# An antibody Fv against a cyanobacterial aldolase

An aspartate on a target loop stood out at this site, held between arginines from the antibody's heavy and light chains. The target was keto-hydroxyglutarate-aldolase/keto-deoxy-phosphogluconate aldolase from Cyanophyceae, possibly just one domain of it. All structures and outcomes here came from computational prediction, and none was measured in an assay.

Target sequence: MSNVQVSICIDDAHLSQIEQIAQKLQSSGMKVTQTLANIGIINGSISSEQLNHIAQIEGVETVERQQTYQLNPPSSHIQ

Starting Fv: VH: QVQLQQSDAELVKPGASVKISCKASGYNFTVYAIHWVKQKPEQGLEWIGYIDPSDGSTKYNEKFKGKATLTADKSSSTAYMQLNSLTSEDSAVYFCKMGRFKYWGQGTTLTVSS VL: DIVMTQSQKFMSTSLGNRVSVTCKASQNVEQAVAWFQQKPGQSPKTLIYSANYRASGVPDRFTGSGSGTDFTLTINNVQSEDLAEYFCQQFYSTPRTFGGGTKLEIK

Structure prediction before any mutation:
């Protein structure tokens, strides 16, 4: 499937508009799983084909894919 | 391509003022806040504040209130930081940056020396 | 002010190893931590934001973890171009504050 996990960072100049921006993201097909309104972060999933579109929404600073899942804890020894 | 071009290095005397510029290109200047950061080798990085270029509103680290004044000129897509009453403690590299995480300017070195 | 502490000022490793850079906040900052890389003579570059989200163009070998007060940047399969200083920053509250930095040396 082409859906990817993303983190959307809202610019400091647009924090007061985060609810309107979240609605635009949902209308673009993003499934919002978490909104951290006080720090301007919206997490969720969206089709990879929509990444460029949502990146152009005013107030969206960054659209980033979730990093690779870490399968093992670090060793207990100093590396 | 997005670029933040800062003004050249400054050598100034104590008590003077300086105005560092940050000219933006490659994006809509009014959409993103411009942040300013101070870097000293021994003291690391300090956040100074940001300006919203659309309406000129600012937020400052209390430590820098009275020291730094942030302004922006929409017609030239340029943000400015003025530093007043300079002392040797103000000698540092100063960066502007677009948004919280996006692009950093190249830095402006300020040397305050008698 | 929220103090961000990077207890390891210097770290040394070999190519291909895994290293972990740690950062501790003086109070709960939720996920509001970013990591920056600064190579000698260059401006900082964002690697990770919101604790564990990799910025565009950053290699998969960089991963972030943690929430609350304890945060880790992990570099897997260290490469020679990873020679840099690494800073954490909290953006949970004003003023935004940085850790003191960790210099990574290779070999």
């Amino acid at each position: 499937m082409s859906n990817v996990q993303v983190s959307i960072c809202i610019d400091d100049a647009h924090l007061s508009q985060i609810e309107q921006i979240a609605q635009k993201l949902q209308s673009s097909g993003m499934k919002v799983t978490q909104t951290l309104a006080n720090i301007g972060i919206i997490n969720g999933s969206i089709s990879s084909e929509q990444l460029n579109h949502i990146a152009q929404i005013e107030g969206v600073e960054t659209v980033e894919r979730q990093q690779t899942y870490q399968l093992n804890p670090p060793s207990s020894h100093i590396q | 391509q997005v670029q933040l071009q800062q003004s050249d290095a400054e050598l100034v005397k104590p008590g003077a003022s300086v105005k560092i510029s940050c000219k933006a290109s490659g994006y809509n200047f009014t959409v993103y806040a411009i942040h300013w950061v101070k870097q000293k080798p021994e003291q690391g990085l300090e956040w100074i504040g940001y300006i919203d270029p659309s309406d000129g509103s600012t937020k400052y680290n209390e430590k820098f209130k009275g020291k730094a004044t942030l302004t922006a000129d929409k017609s030239s897509s340029t943000a400015y930081m003025q530093l007043n009453s300079l002392t040797s403690e103000d000698s540092a590299v100063y960066f502007c940056k677009m948004g919280r995480f996006k692009y950093w300017g190249q830095g402006t070195t300020l040397t305050v020396s008698s | 002010d929220i103090v961000m502490t990077q207890s390891q000022k210097f770290m040394s490793t070999s190519l291909g190893n895994r290293v972990s850079v740690t950062c501790k906040a003086s109070q709960n900052v939720e996920q509001a931590v970013a990591w920056f890389q600064q190579k000698p003579g260059q401006s900082p570059k964002t690697l990770i934001y919101s604790a564990n989200y990799r910025a565009s163009g950053v290699p998969d070998r960089f991963t972030g973890s943690g929430s609350g007060t304890d945060f880790t940047l992990t570099i897997n399969n260290v490469q020679s171009e990873d020679l840099a200083e690494y800073f954490c920053q909290q953006f949970y509250s004003t003023p935004r504050t940085f850790g003191g930095g960790t210099k990574l040396e290779i070999k």

Binder residues carry the prefix H: or L: and are numbered sequentially along each chain, not by an antibody scheme. Target residues have no prefix.

That aspartate, D12, formed salt bridges with H:R100 and L:R96. CDR-H3 also hydrogen-bonded to E61, while the light chain covered I39, T62 and E64. Each mutant was built on the running best, initially this Fv, and compared with it.

## 1. Position L:93

S to G at position L:93 left predicted binding essentially unchanged. Neither residue held a steady target contact from this spot in CDR-L3, and the mutation was not kept.

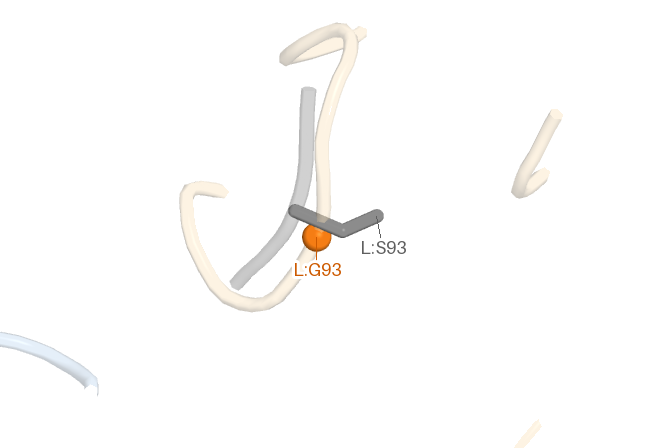
S to G at L:93, with the old side chain gray, the new residue orange, and no target residue (blue in these close-ups) near enough to draw. The close-ups each come from a single predicted structure, whose polar contacts are dashed; the description keeps to bonds found in a majority of the models.

## 2. Position L:53

Y to K at position L:53 gave a predicted loss. Both CDR-L2 side chains rested against S7 and Q66, so the contacts did not explain it. A broad ring may cover this strand surface better than a flexible, charged chain.

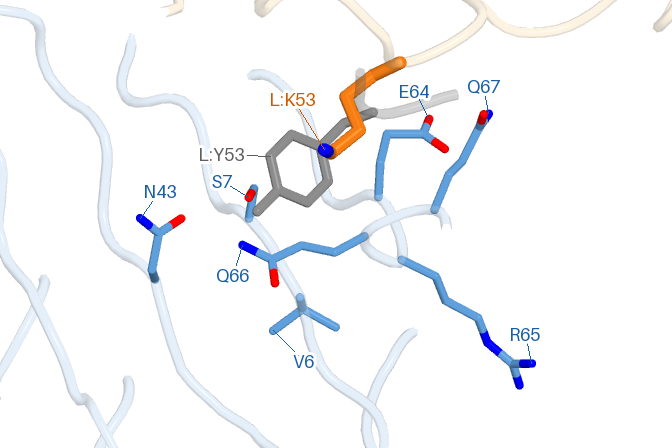
Y to K at L:53, near S7, E64 and Q66.

## 3. Positions L:50 and L:52

S to G at position L:50, with N to V at position L:52, produced a predicted loss. Glycine grazed I41 as serine had, and valine gave up a faint touch on Q67. Such marginal contacts offered little explanation.

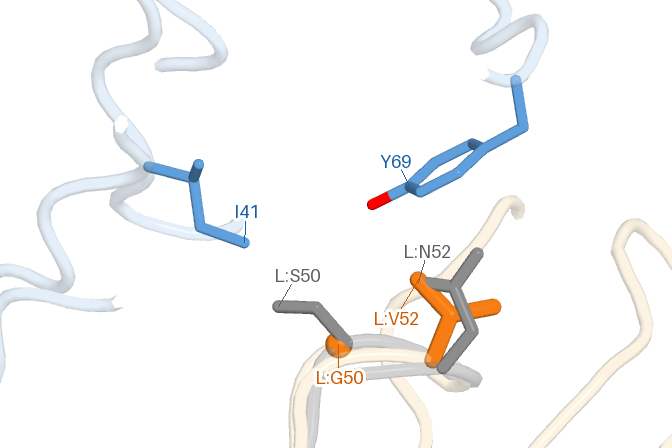
S to G at L:50 and N to V at L:52, with I41 and Y69, the old binder overlaid on the new pose.

## 4. Positions H:100 and H:101

R to K at position H:100 and F to Y at position H:101 together brought a predicted loss. Lysine kept the D12 salt bridge and hydrogen-bonded to the I10 and I39 backbones, while tyrosine still lay against C9. The pose shifted, but these conservative CDR-H3 mutations left no obvious defect in the contacts.

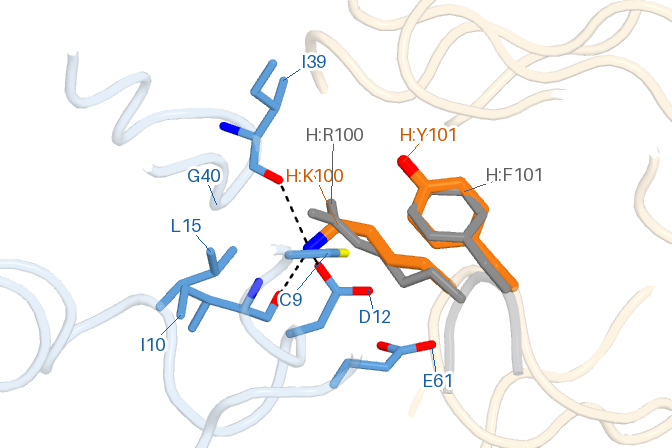
R to K at H:100 and F to Y at H:101, near C9, D12, I39 and E61.

## 5. Positions H:52 and L:96

D to E at position H:52, paired with R to N at position L:96, caused a large predicted loss. The complex could not be modelled reliably. H:D52 had touched A13, and L:R96 had paired with D12. Neutral asparagine cannot form that salt bridge, a plausible but unisolated cause.

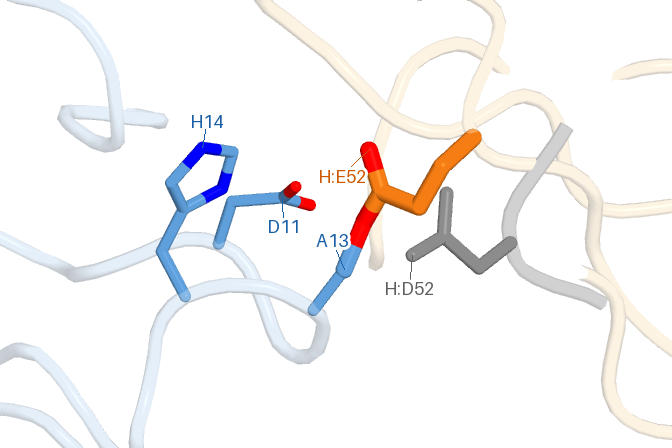
D to E at H:52, near D11, A13 and H14.

## 6. Positions H:52 and H:100

With D to S at position H:52 and R to P at position H:100, the predicted loss was large. No dependable pose emerged. Proline lacks both the charge that engaged D12 and a backbone NH for hydrogen bonding, making it the likelier culprit.

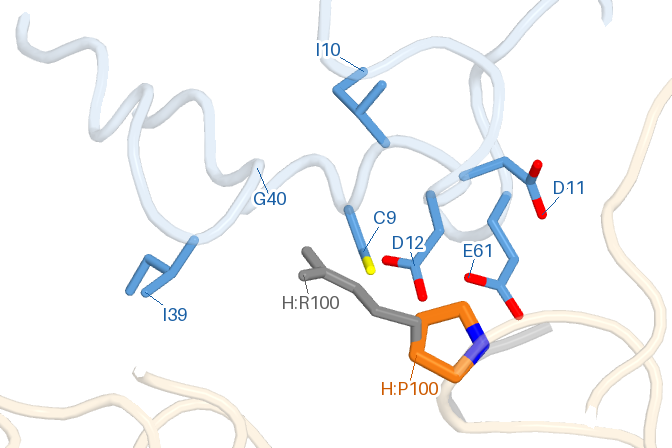
R to P at H:100, near D12, I39 and E61.

## 7. Positions H:31 and H:52

V to G at position H:31 and D to S at position H:52 yielded a predicted gain and became the running best. The backbone hydrogen bond from H:31 to H14 faded to a light touch, while serine kept the A13 contact. H:R100 gained packing against C9 and E61, and L:Y53 against E64.

Removing a negative charge near D11 and D12 may have helped, though neither mutation was tested alone. Serine's success here also pointed to proline as the problem in mutant 6.

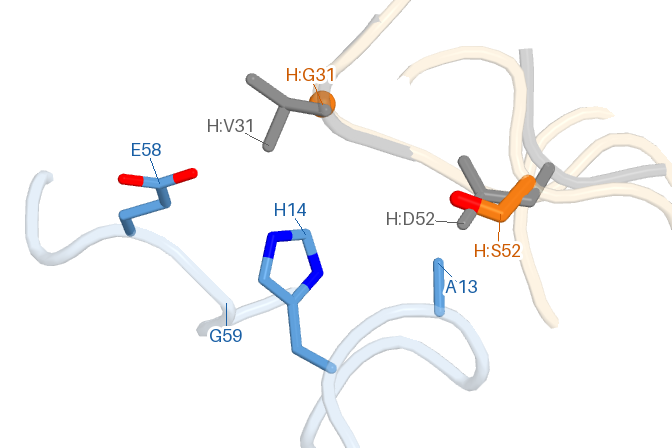
V to G at H:31 and D to S at H:52, near A13 and H14.

## 8. Position L:91

F to K at position L:91 led to a large predicted loss. Phenylalanine had only brushed I39 and I41, but lysine held no steady contact, the pose moved, and L:Y53 left Q66. A charge probably suited this hydrophobic patch poorly.

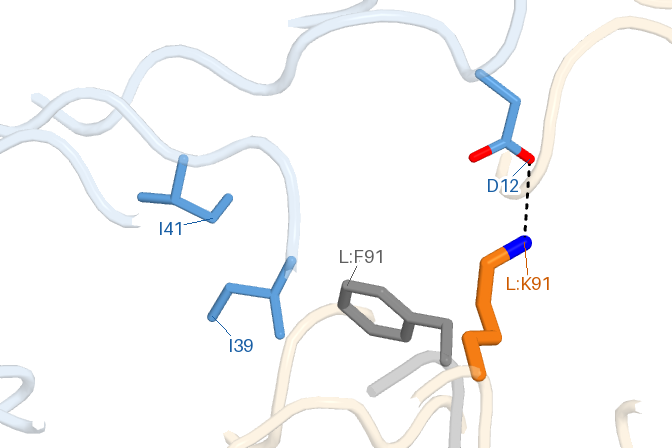
F to K at L:91, near D12, I39 and I41.

## 9. Position H:101

F to K at position H:101 registered a predicted loss. Lysine kept the backbone hydrogen bond to E61, reached T62 and formed a salt bridge with E64. However, it abandoned C9, and L:Y53 lost Q66. The ion pair apparently could not compensate.

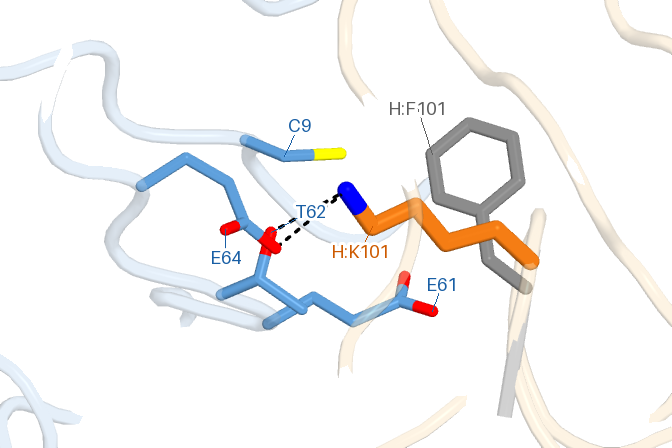
F to K at H:101, near C9, E61, T62 and E64.

## 10. Position H:101

F to R at position H:101 also came out as a predicted loss. Arginine retained the C9 and E61 contacts and added a salt bridge with E64. Losing C9 therefore could not explain both mutants. More likely, this spot preferred a nonpolar ring to a cation.

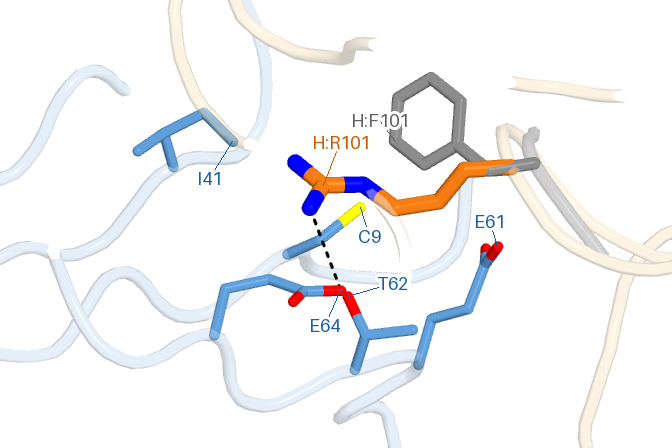
F to R at H:101, near C9, I41, E61 and E64.

## 11. Position L:49

Y to R at position L:49 delivered a predicted gain and was carried forward. This framework residue still lay along T62 and E64, but its hydrogen bond to E64 became a salt bridge. The pose shifted, and H:R100 lost a hydrogen bond to the I10 backbone. Unlike H:101, this position seemed well placed to offer E64 a positive charge.

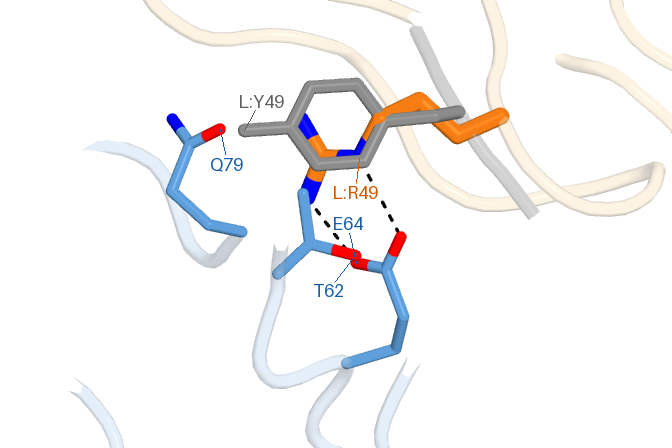
Y to R at L:49, near T62 and E64.

## 12. Positions H:101 and L:92

Combining F to A at position H:101 with Y to R at position L:92 meant a predicted loss. Alanine kept the backbone bond to E61 but could not reach C9, and H:H35 lost packing against D12. Arginine touched I39 as tyrosine had. Removing either ring could have been costly.

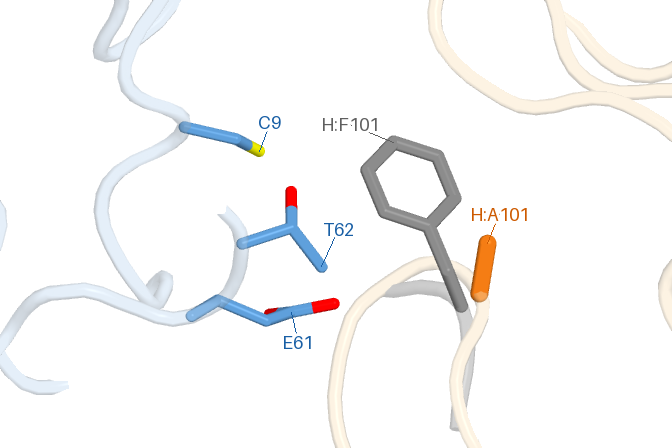
F to A at H:101, near C9, E61 and T62.

## 13. Positions H:102 and L:49

K to F at position H:102, with R to Y at position L:49, resulted in a large predicted loss. Phenylalanine lay against E61 and T62 but lacked lysine's hydrogen bond to the E61 backbone. Tyrosine reduced the E64 salt bridge to a hydrogen bond. The shifted pose gained contacts elsewhere, which apparently did not offset removing two cations from an acidic surface.

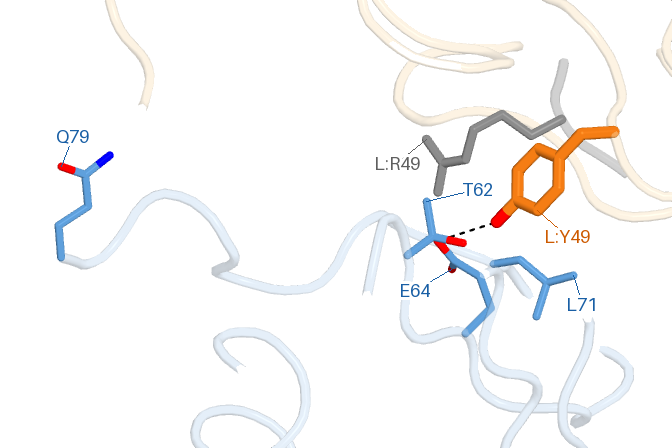
R to Y at L:49, near T62 and E64.

## 14. Positions L:49 and L:53

For R to A at position L:49 and Y to K at position L:53, the result was a predicted loss. Alanine let go of T62 and E64, and the pose moved. Lysine touched E64, as tyrosine had, without replacing the salt bridge. Both mutations may have contributed.

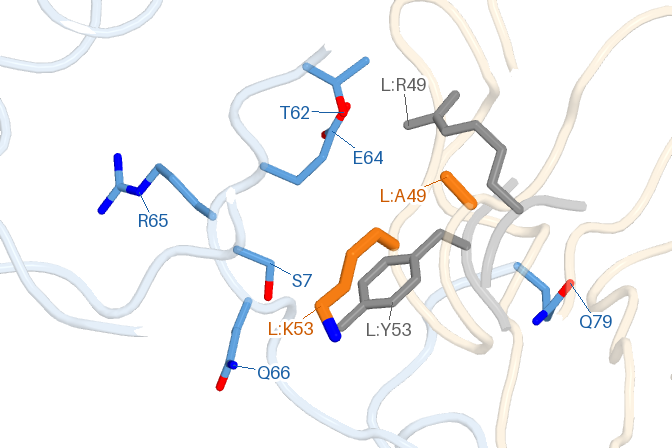
R to A at L:49 and Y to K at L:53, near S7, T62 and E64.

## 15. Positions L:93 and L:95

S to G at position L:93 and P to S at position L:95 made a predicted gain, and both joined the running best. Neither position had held a steady contact, but glycine now formed a backbone-to-backbone hydrogen bond with N38. In the shifted pose, L:Y92 met N38 and L:E30 met I39, while H:H35 lost packing against D12.

Glycine alone had made no difference in mutant 1, on an earlier background. Replacing the rigid proline may have freed CDR-L3 to reach N38, although serine itself stayed off the target.

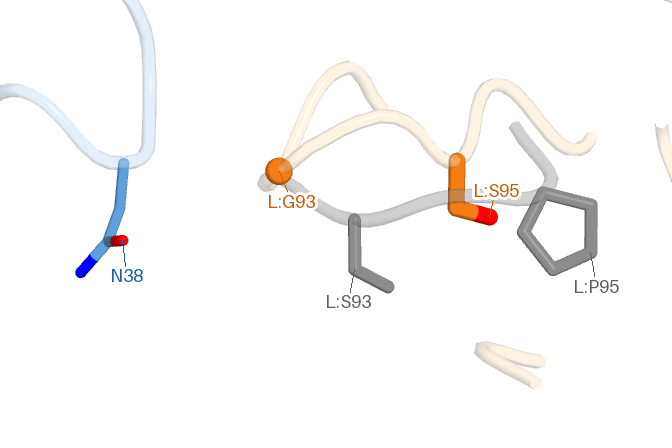
S to G at L:93 and P to S at L:95, with N38, the old binder overlaid on the new pose.

## 16. Positions H:31 and L:53

G to V at position H:31, alongside Y to N at position L:53, showed a predicted loss. Valine skimmed D11 and H14 as glycine had, and heavy-chain contacts around D12 rearranged. The shorter asparagine kept E64 but lost S7, again suggesting a role for the ring.

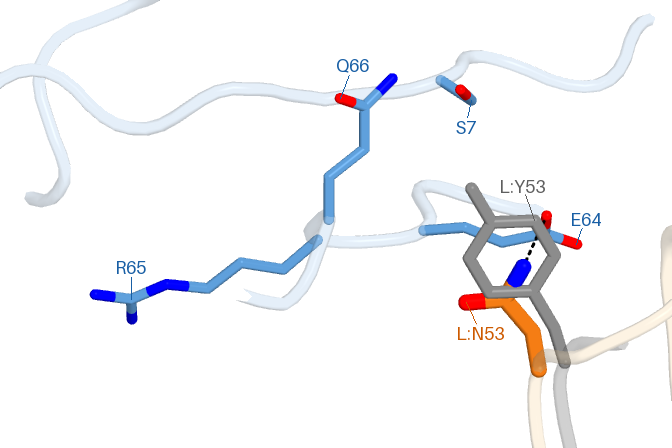
Y to N at L:53, near S7, E64 and Q66.

## 17. Positions H:99 and L:53

G to D at position H:99 and Y to R at position L:53 incurred a large predicted loss. No trustworthy pose was found. Glycine had sat just within reach of D11 and E61, where aspartate could bring crowding and repulsion. The tyrosine covering S7 and E64 was also gone, so the cause remained ambiguous.

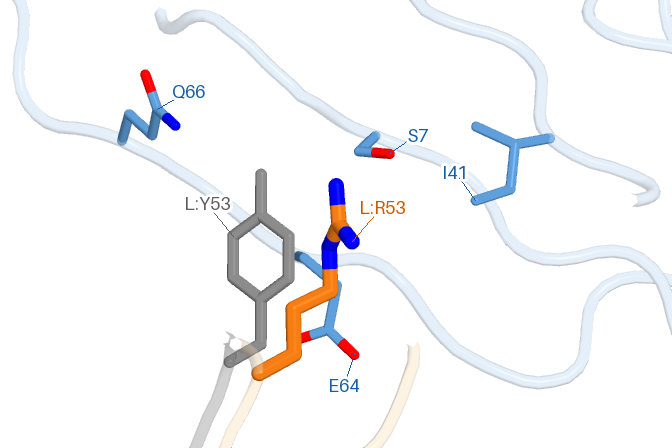
Y to R at L:53, overlaid on the earlier design's pose, near S7, E64 and Q66.

## What the predictions favored

Mutant 15 was the overall best, with a confidently modelled interface and a large predicted gain over the start. It carried H:G31, H:S52, L:R49, L:G93 and L:S95.

Final Fv: VH: QVQLQQSDAELVKPGASVKISCKASGYNFTGYAIHWVKQKPEQGLEWIGYISPSDGSTKYNEKFKGKATLTADKSSSTAYMQLNSLTSEDSAVYFCKMGRFKYWGQGTTLTVSS VL: DIVMTQSQKFMSTSLGNRVSVTCKASQNVEQAVAWFQQKPGQSPKTLIRSANYRASGVPDRFTGSGSGTDFTLTINNVQSEDLAEYFCQQFYGTSRTFGGGTKLEIK

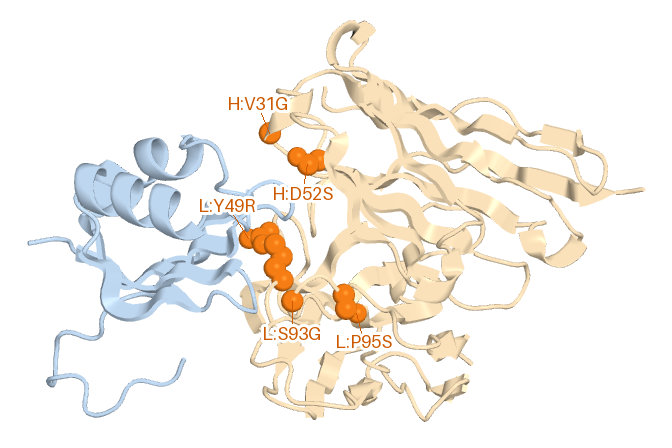
The final complex, with the target pale blue, the binder pale orange and side chains that differ from the start as orange spheres.

The predictions favored well-placed positive charges: H:R100 and L:R96 at D12, H:K102 at the E61 backbone, and L:R49 at E64. They favored aromatic rings at H:101 against C9, L:53 against S7 and E64, and L:91 near I39 and I41. Small residues at H:31 and H:52 were favored as a pair, as were glycine and serine in CDR-L3 for reaching N38.

The clearest things to avoid were cations at H:101 and lysine at L:53 or L:91, despite the site's acidity. Double mutants also cautioned against proline at H:100, removing L:R96, and aspartate at H:99 beside the target's own carboxylates.